# Reading a two-helix minibinder against a bacterial 4,5-dioxygenase, mutation by mutation

The target is a bacterial 4,5-dioxygenase, possibly just one domain of it. The binder is a 64-residue minibinder: a short N-terminal loop, helix 1, a connecting loop and helix 2.

Target sequence: MQVVMVGPQSGVIVQRIKGYHAHVYYDAATMEQARELCEEAARLFPVTMGRMHQKPVGPHPDWSCQLAFGPEVVGVVLPWLALYRKGLVVFMHPETGDELADHRDHAIWMGAVRPLNLSVFGG

Starting design: SMSPAEKEELRAMIRRWRKLSLENVDLALAAAAGSKDPKKHRKEAKKEARKIRKSYKRMMKALQ

Co-folded model of the target and the binder:
């Protein structure tokens, strides 16, 4: 359970978020830039780097690489991504157990908003 | 490919993150005393403190 002090409804531990995924988007021209970013993130932080996909997979409209990390480190990973993604688009979402809501309602977009294929979640 | 100055800035951010995160654990431990299941909440808070310290050590090692 993540120990969190949150806004006005807080006062006792409230934790729904088990972790985060950040998806770094790219194409053939920016794939090496994205690789460098993802590998550096995995080196600096306790972040698991996924495969560097060269086709859209799952809900993602672009090629992408998943970074997965625990909620305890989001406070350093998120600002680091904001500073160093440069022109790359990053789609970040929590893992709450509700995949549709995580991608639709709880999305965090850096750089641009891209159209997700939400039908993969049965929606 | 971070410069020495950028690395030091990241070290400072990580130190502050650890301090604030552990302060939040201390607040959770204090709040657990008044909860319906204080032993469970205390156990979870101590588990979080261990994750924070482990992550700190890992990140600082990567910045050596």
């Amino acid at each position: 359970m993540q120990v969190v002090m949150v806004g006005p409804q807080s006062g006792v531990i409230v934790q729904r978020i088990k972790g985060y995924h950040a998806h770094v988007y790219y194409d053939a021209a920016t794939m090496e830039q994205a690789r460098e970013l993802c590998e550096e993130a995995a080196r600096l932080f306790p972040v698991t780097m996924g495969r560097m996909h060269q086709k859209p997979v799952g809900p993602h409209p672009d090629w992408s690489c998943q970074l997965a990390f625990g909620p305890e480190v989001v406070g350093v990973v998120l600002p680091w991504l904001a500073l160093y993604r440069k022109g790359l688009v990053v789609f970040m979402h929590p893992e709450t157990g509700d995949e549709l809501a995580d991608h639709r309602d709880h999305a965090i977009w850096m750089g641009a908003v891209r159209p997700l294929n939400l039908s993969v979640f049965g929606g | 490919s971070m410069s020495p100055a950028e690395k030091e800035e990241l070290r400072a951010m990580i130190r502050r993150w650890r301090k604030l995160s552990l302060e939040n654990v201390d607040l959770a431990l204090a709040a657990a005393a008044g909860s319906k299941d204080p032993k469970k909440h205390r156990k979870e808070a101590k588990k979080e403190a261990r994750k924070i310290r482990k992550s700190y050590k890992r990140m600082m090692k990567a910045l050596q």

Here is how the start sits. On helix 1, L10 packs against the target's F45 and W80, M13 against its V76 and P79, and W17 against its E72, V73 and V76, with a side-chain H-bond to the backbone of E72. Near the end of helix 2, R58 H-bonds through its side chain to the target's backbone at A42, R43 and F45. M59 and L63 add greasy contacts there, and A62 uses its own backbone to H-bond the target's R43. Further back on helix 2, E44, E48 and K51 lie near the target's M1, Q2 and E72.

All structures and binding effects here are model predictions, not measurements, and experiments could disagree. Each candidate is compared with the template, meaning the best design so far.

## The connecting loop and the face of helix 1

The first candidate is S35T, in the connecting loop. Under S35T, the predicted affinity of this binder hardly moves, so the template stays as it is. S35 has no steady target contact, and T35 only grazes the target's Q9. One extra methyl at the edge probably has little to work with. E6 on helix 1 also loses its packing on the target's Y84, with no clear cost.

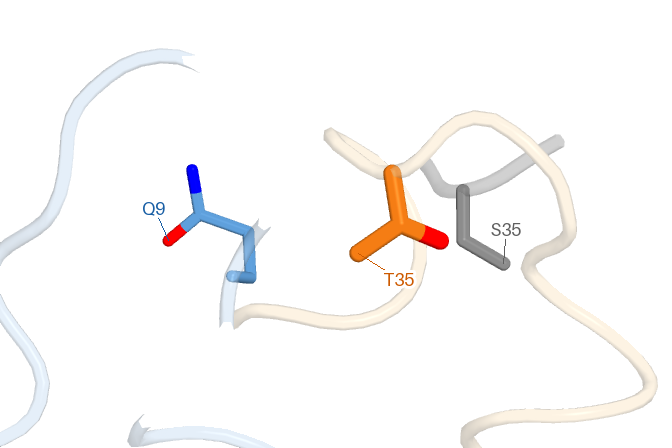
S35T in the connecting loop, old side chain gray and new one orange, with the target's Q9 in blue. Throughout, dashed lines are the polar contacts of just the one model drawn; the text counts only contacts that most of the models share.

Next come L10V, M13W and E44L together. If the binder takes on all three, its engagement with the target will likely be badly impaired, and the template stays. Before the change, L10 packs on the target's F45 and W80, M13 on its V76 and P79, and E44 H-bonds to the backbone of its M1. The model can't place the new complex with confidence, so there are no new contacts to read. Shrinking one core residue while enlarging its neighbor may upset the packing, but the trio can't be separated.

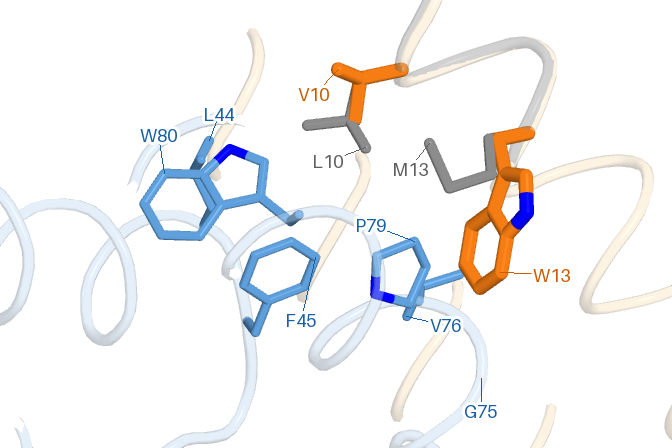
L10V and M13W laid onto the earlier design's pose, with the target's L44, F45, G75, V76, P79 and W80.

## Helix 2 along E72, and the greasy pocket

The next candidate pairs K40E with E48Y, both on helix 2. Together they may render the binder more potent than the template at binding the target, so this predicted gain is carried forward. Residue 40 has no steady target contact before or after. Residue 48 moves from packing on the target's Q2 to packing on its E72. Tyrosine is larger than glutamate and brings no negative charge near that acidic residue, which plausibly helps. K40E could still contribute in ways the contacts don't show.

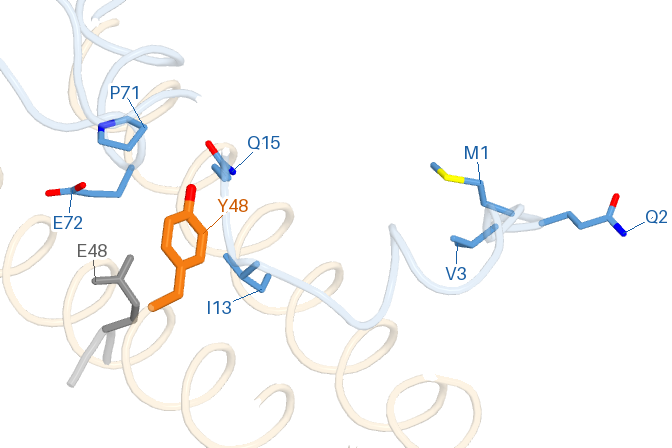
E48Y on helix 2, with the target's M1, Q2, V3, I13, Q15, P71 and E72.

H41A, Y48M and S55A, all on helix 2: predicted binding deteriorates sharply versus the template, which is kept. Y48 had been packing on the target's E72, while H41 lightly touched its G11 and V12, and S55 its P46, E72 and V73. The new complex has no reliable placement. All three mutations remove polar groups, which may matter at this mixed edge, but nothing here says which loss counts most.

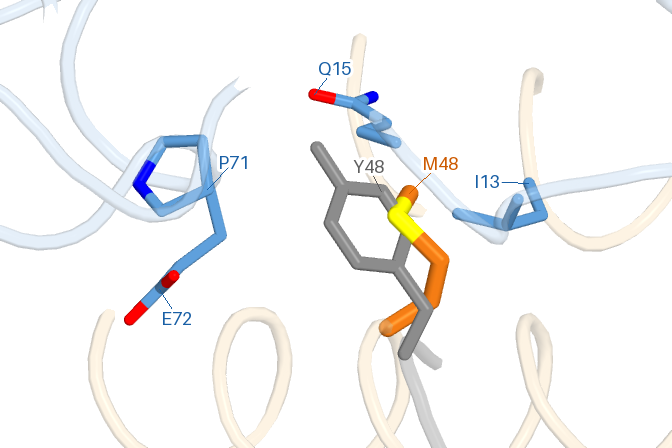
Y48M laid onto the earlier design's pose, with the target's I13, Q15, P71 and E72.

Then L10K on helix 1 with R58L on helix 2. Predicted affinity for the target after L10K and R58L: greatly reduced, so the template stands. L10 sits against the target's L44, F45 and W80, and R58 H-bonds to the backbone of A42, R43 and F45 while packing on P46. The pair puts a charge into a greasy spot and takes one away from a polar spot, a likely mismatch. The model finds no dependable pose, so the two effects can't be split.

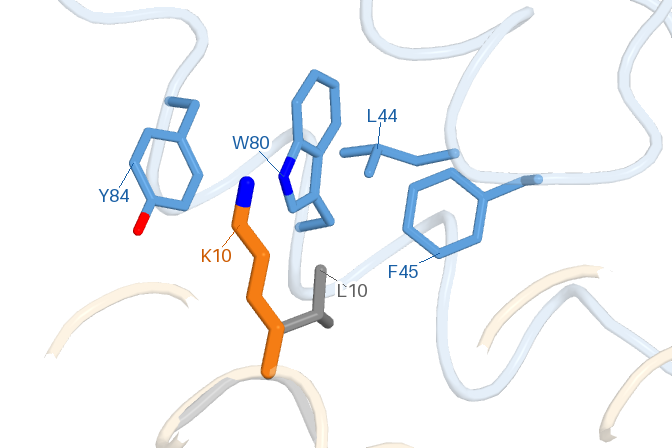
L10K laid onto the earlier design's pose, with the target's L44, F45, W80 and Y84.

## The N-terminal loop by E40 and Y84

M2I is a single mutation in the N-terminal loop. The M2I variant is thought to leave this binder less able to bind the target, and the template is kept. M2 packs on the target's Y84, whereas I2 only brushes its E40. Isoleucine is shorter than methionine, so it may not reach as far. The pose also shifts: E6 loses contact with Y84 and L10 with L44, so the damage spreads beyond residue 2.

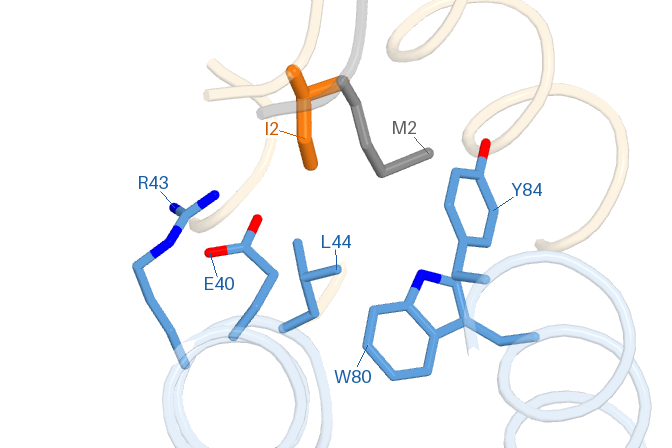
M2I in the N-terminal loop, with the target's E40, R43, L44, W80 and Y84.

A31F, Y48K and L63V come as a set. Under these three, the predicted affinity of this binder moves downward by a large margin, leaving the template unchanged. A31 had a faint contact with the target's G11, Y48 packed on its E72, and L63 on its L44. A lysine facing E72 might look attractive on charge alone, yet this set doesn't support it. With no confident placement, the contacts can't say which mutation does the harm.

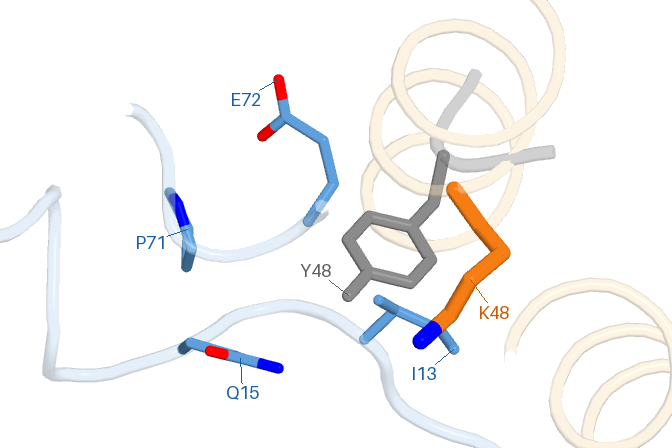
Y48K laid onto the earlier design's pose, with the target's I13, Q15, P71 and E72.

Back at residue 2, the candidate is M2Y alone. If the binder takes on M2Y, its engagement with the target will likely be enhanced, and the mutation joins the template. M2 packed only on the target's Y84. Y2 keeps that contact, adds packing on E40, and H-bonds to both E40 and W80. An aromatic ring with a polar hydroxyl suits a site that mixes aromatic and acidic residues. The pose shifts as well: R58 gains packing on F45, while L10 loses L44 and W80.

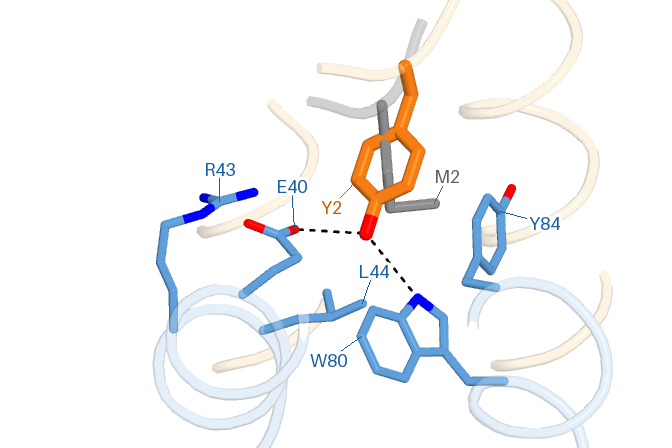
M2Y in the N-terminal loop, with the target's E40, R43, L44, W80 and Y84.

The next set is Y2M, S35G and Y48E. Together they may render the binder less potent than the template at binding the target, so they are dropped. M2 retains the Y84 packing but loses both H-bonds and the E40 contact. Y48 had packed on the target's V3 and E72, and E48 only skims E72, where like charges would be expected to repel. L10 regains L44 and W80, and H41 gains an H-bond to the backbone of G11, but these don't make up the predicted loss.

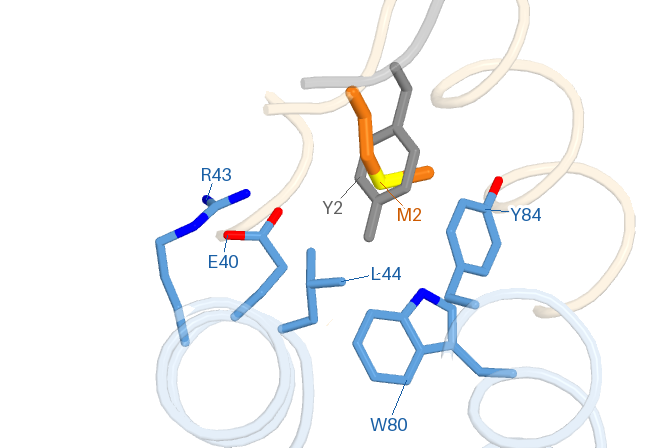
Y2M in the N-terminal loop, with the target's E40, R43, L44, W80 and Y84.

## The greasy ridge and the R58 anchor

M13I, alone on helix 1: predicted binding deteriorates severely versus the template, which stays. M13 packs on the target's V76 and P79. Isoleucine is just as greasy but shorter and branched, so shape rather than polarity is the likelier problem. The model offers no confident pose, so the size of the drop isn't really explained.

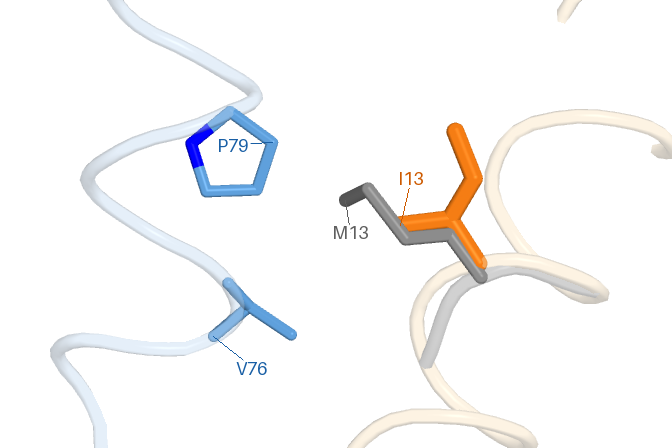
M13I laid onto the earlier design's pose, with the target's V76 and P79.

R58E and M59V sit side by side on helix 2. Predicted affinity for the target after R58E and M59V: reduced, so neither is kept. R58 gives up its H-bonds to the backbone of A42 and F45 and its packing on F45 and P46, and E58 finds no steady partner. V59 trades the target's V76 for L44 while holding F45. Losing the R58 contacts is a plausible cause, but M59V changes the packing too. Elsewhere, I52 gains E72 and M13 loses V76.

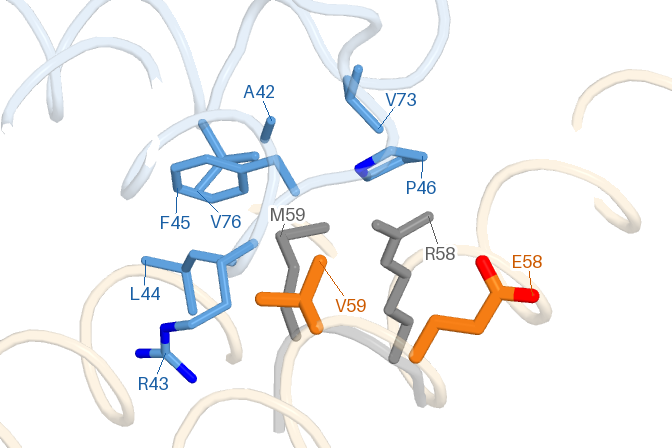
R58E and M59V on helix 2, with the target's A42, R43, L44, F45, P46, V73 and V76.

A28E on helix 1 comes with R58A on helix 2. The double variant is thought to leave this binder about as able to bind the target as the template, which is kept. A58 loses everything R58 had, as E58 did. This time, though, E28 packs on the target's V12 where A28 barely reached V4, and I52 picks up E72. Those gains may offset the loss, so this pair doesn't show that R58 is dispensable.

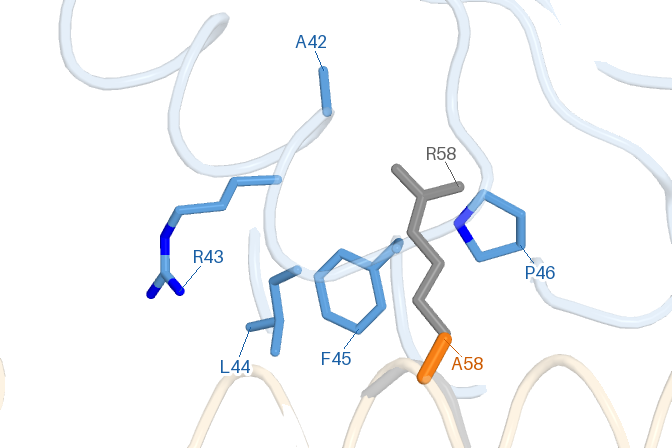
R58A on helix 2, with the target's A42, R43, L44, F45 and P46.

W17I and N24G on helix 1 are joined by S35Y in the loop. Under this trio, the predicted affinity of this binder moves downward, and the template remains. W17 H-bonds to the backbone of the target's E72 and packs on V73, G75 and V76. I17 keeps only G75 and V76, since isoleucine is smaller and can't H-bond through its side chain. N24 loses a faint touch on V6, while Y35 gains P8. Y56 and M59 also pick up contacts, yet the set still falls short.

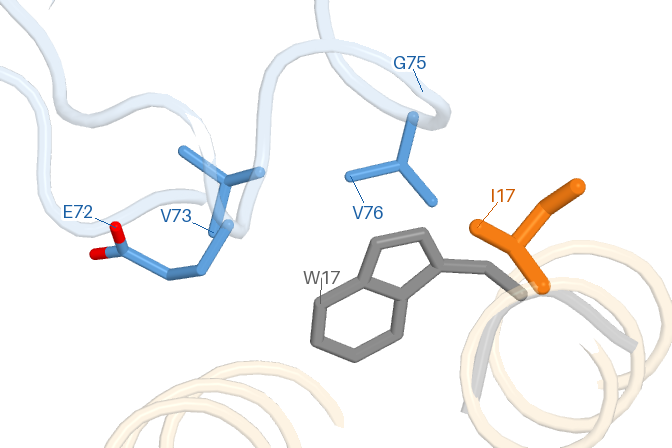
W17I on helix 1, with the target's E72, V73, G75 and V76.

## The rim, and residue 2 again

K51M is a single mutation on helix 2. If the binder takes on K51M, its engagement with the target will likely be preserved, and the template doesn't change. K51 packs on the target's E72, and M51 does too while adding M1. Methionine gives up the charge opposite E72 but gains a greasy neighbor, so the two may roughly cancel.

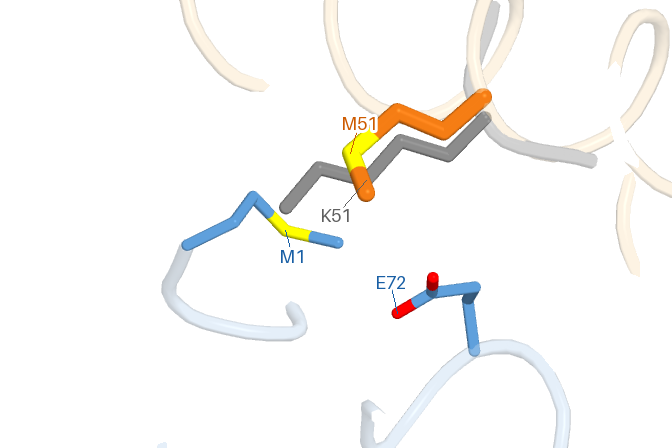
K51M on helix 2, with the target's M1 and E72.

Y2F is paired with N24L. Together they may render the binder far less potent than the template at binding the target, so both are dropped. F2 still packs on E40 and now on L44 and W80, but without the hydroxyl both H-bonds vanish, along with the Y84 contact. L24 loses the light touch on V6, and R58 loses F45. The missing hydroxyl is a reasonable suspect, though N24L may share the blame.

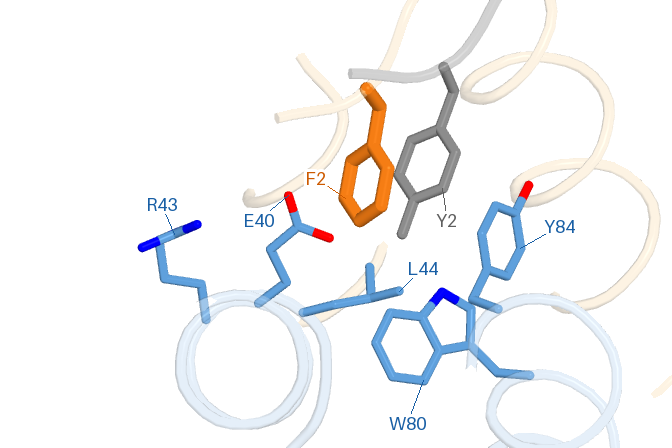
Y2F in the N-terminal loop, with the target's E40, R43, L44, W80 and Y84.

Y2M, E23Q and N24Q: predicted binding deteriorates heavily versus the template, which holds its place. Y2 brings its H-bonds to E40 and W80 into this comparison, and methionine can't replace them. E23 has no steady target contact, and N24 only a faint one with V6. The new pose isn't reliable, so the contacts leave the size of the drop unexplained.

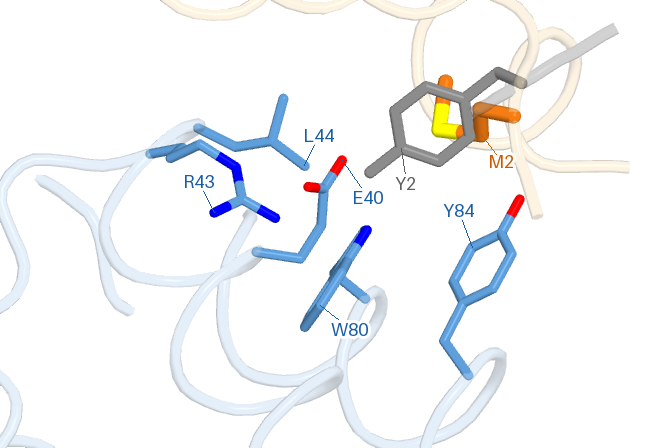
Y2M in the N-terminal loop, with the target's E40, R43, L44, W80 and Y84.

K47N is a single mutation on helix 2. Predicted affinity for the target after K47N: essentially unchanged, so the template stays. Neither K47 nor N47 holds a steady target contact, which fits the flat result.

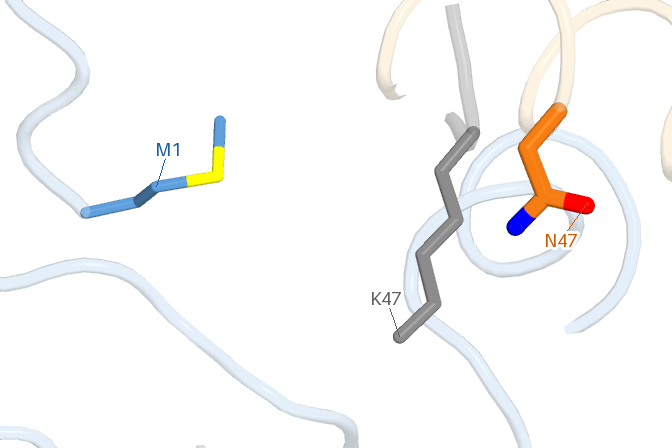
K47N on helix 2, with the target's M1.

## Packing around F45, and the far end of helix 1

L27A, I52V and M59I come together. The triple variant is thought to leave this binder better able to bind the target, and all three are carried forward. Residue 27 touches nothing on the target either way, and residue 52 only skims E72 in both versions. The visible change is at 59: M59 packs on F45 and V76, while I59 packs on L44, F45 and P46. A compact greasy side chain may suit that patch, even though M13 loses V76 and R58 loses F45. L27A and I52V could still help in ways the contacts don't reveal.

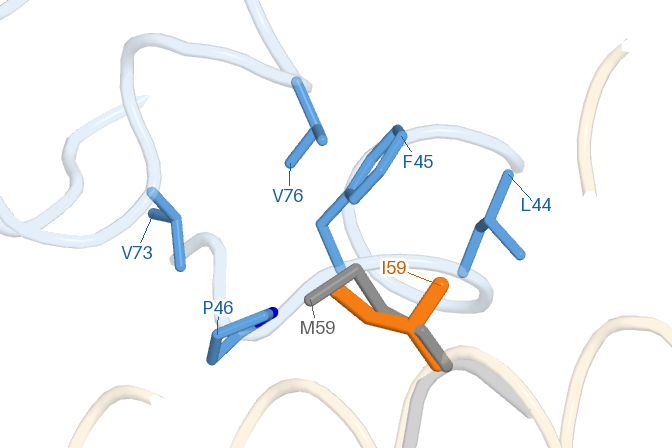
M59I on helix 2, with the target's L44, F45, P46, V73 and V76.

N24Q returns, this time alone. Under N24Q, the predicted affinity of this binder stays about where it was, and the template stands. N24 lightly touches the target's G11 and V12, and Q24 touches nothing steadily. The pose shifts a little, but so weak a contact probably had little to lose.

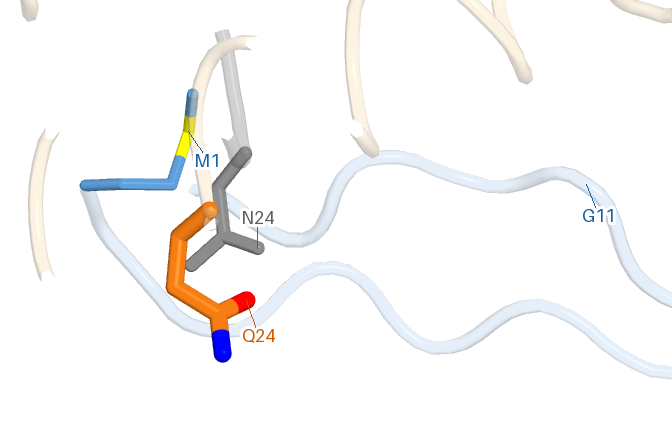
N24Q on helix 1, with the target's M1 and G11.

The best design overall is therefore the start plus M2Y, L27A, K40E, E48Y, I52V and M59I, and it is predicted to bind far better than the start.

Final design: SYSPAEKEELRAMIRRWRKLSLENVDAALAAAAGSKDPKEHRKEAKKYARKVRKSYKRIMKALQ

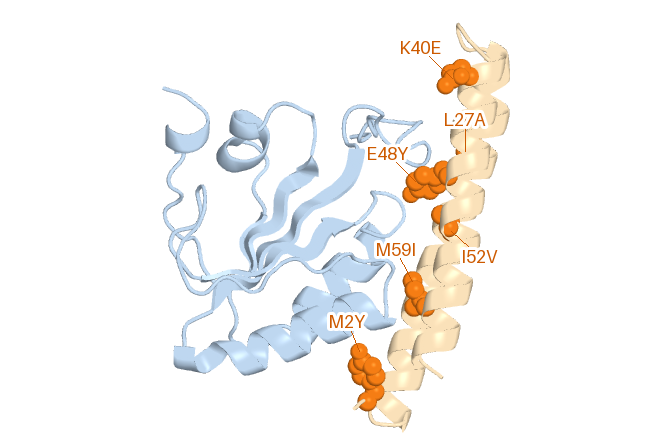
The whole final complex, target pale blue and binder pale orange, with the side chains that differ from the start as orange spheres.

## What this target wants from a binder

The predictions favor a tyrosine at position 2, where a ring and a hydroxyl together serve the target's E40, W80 and Y84. This is the best-supported lesson: M2Y helps alone, M2I hurts alone, and every set that removes Y2 does worse.

On helix 1, they favor keeping M13 against V76 and P79, since even isoleucine fares far worse there. Keeping L10 greasy and W17 aromatic also looks wise, though those positions were only changed in company.

On helix 2, tyrosine at 48 is the favored neighbor for E72. Sets putting methionine, lysine or glutamate there all lose, but none isolates the position. Position 59 wants a greasy side chain over L44, F45 and P46. Isoleucine arrives in a winning set and valine in a losing one, each with other mutations. R58 makes good backbone H-bonds, but its importance is unsettled, because alanine is tolerated alongside A28E.

Positions 24, 47 and 51 each accept the one single swap tried, as does 35 with threonine, so they look like poor places to seek large gains. What to avoid is clearer: trimming M13, losing the hydroxyl at position 2, and changing several core contacts at once.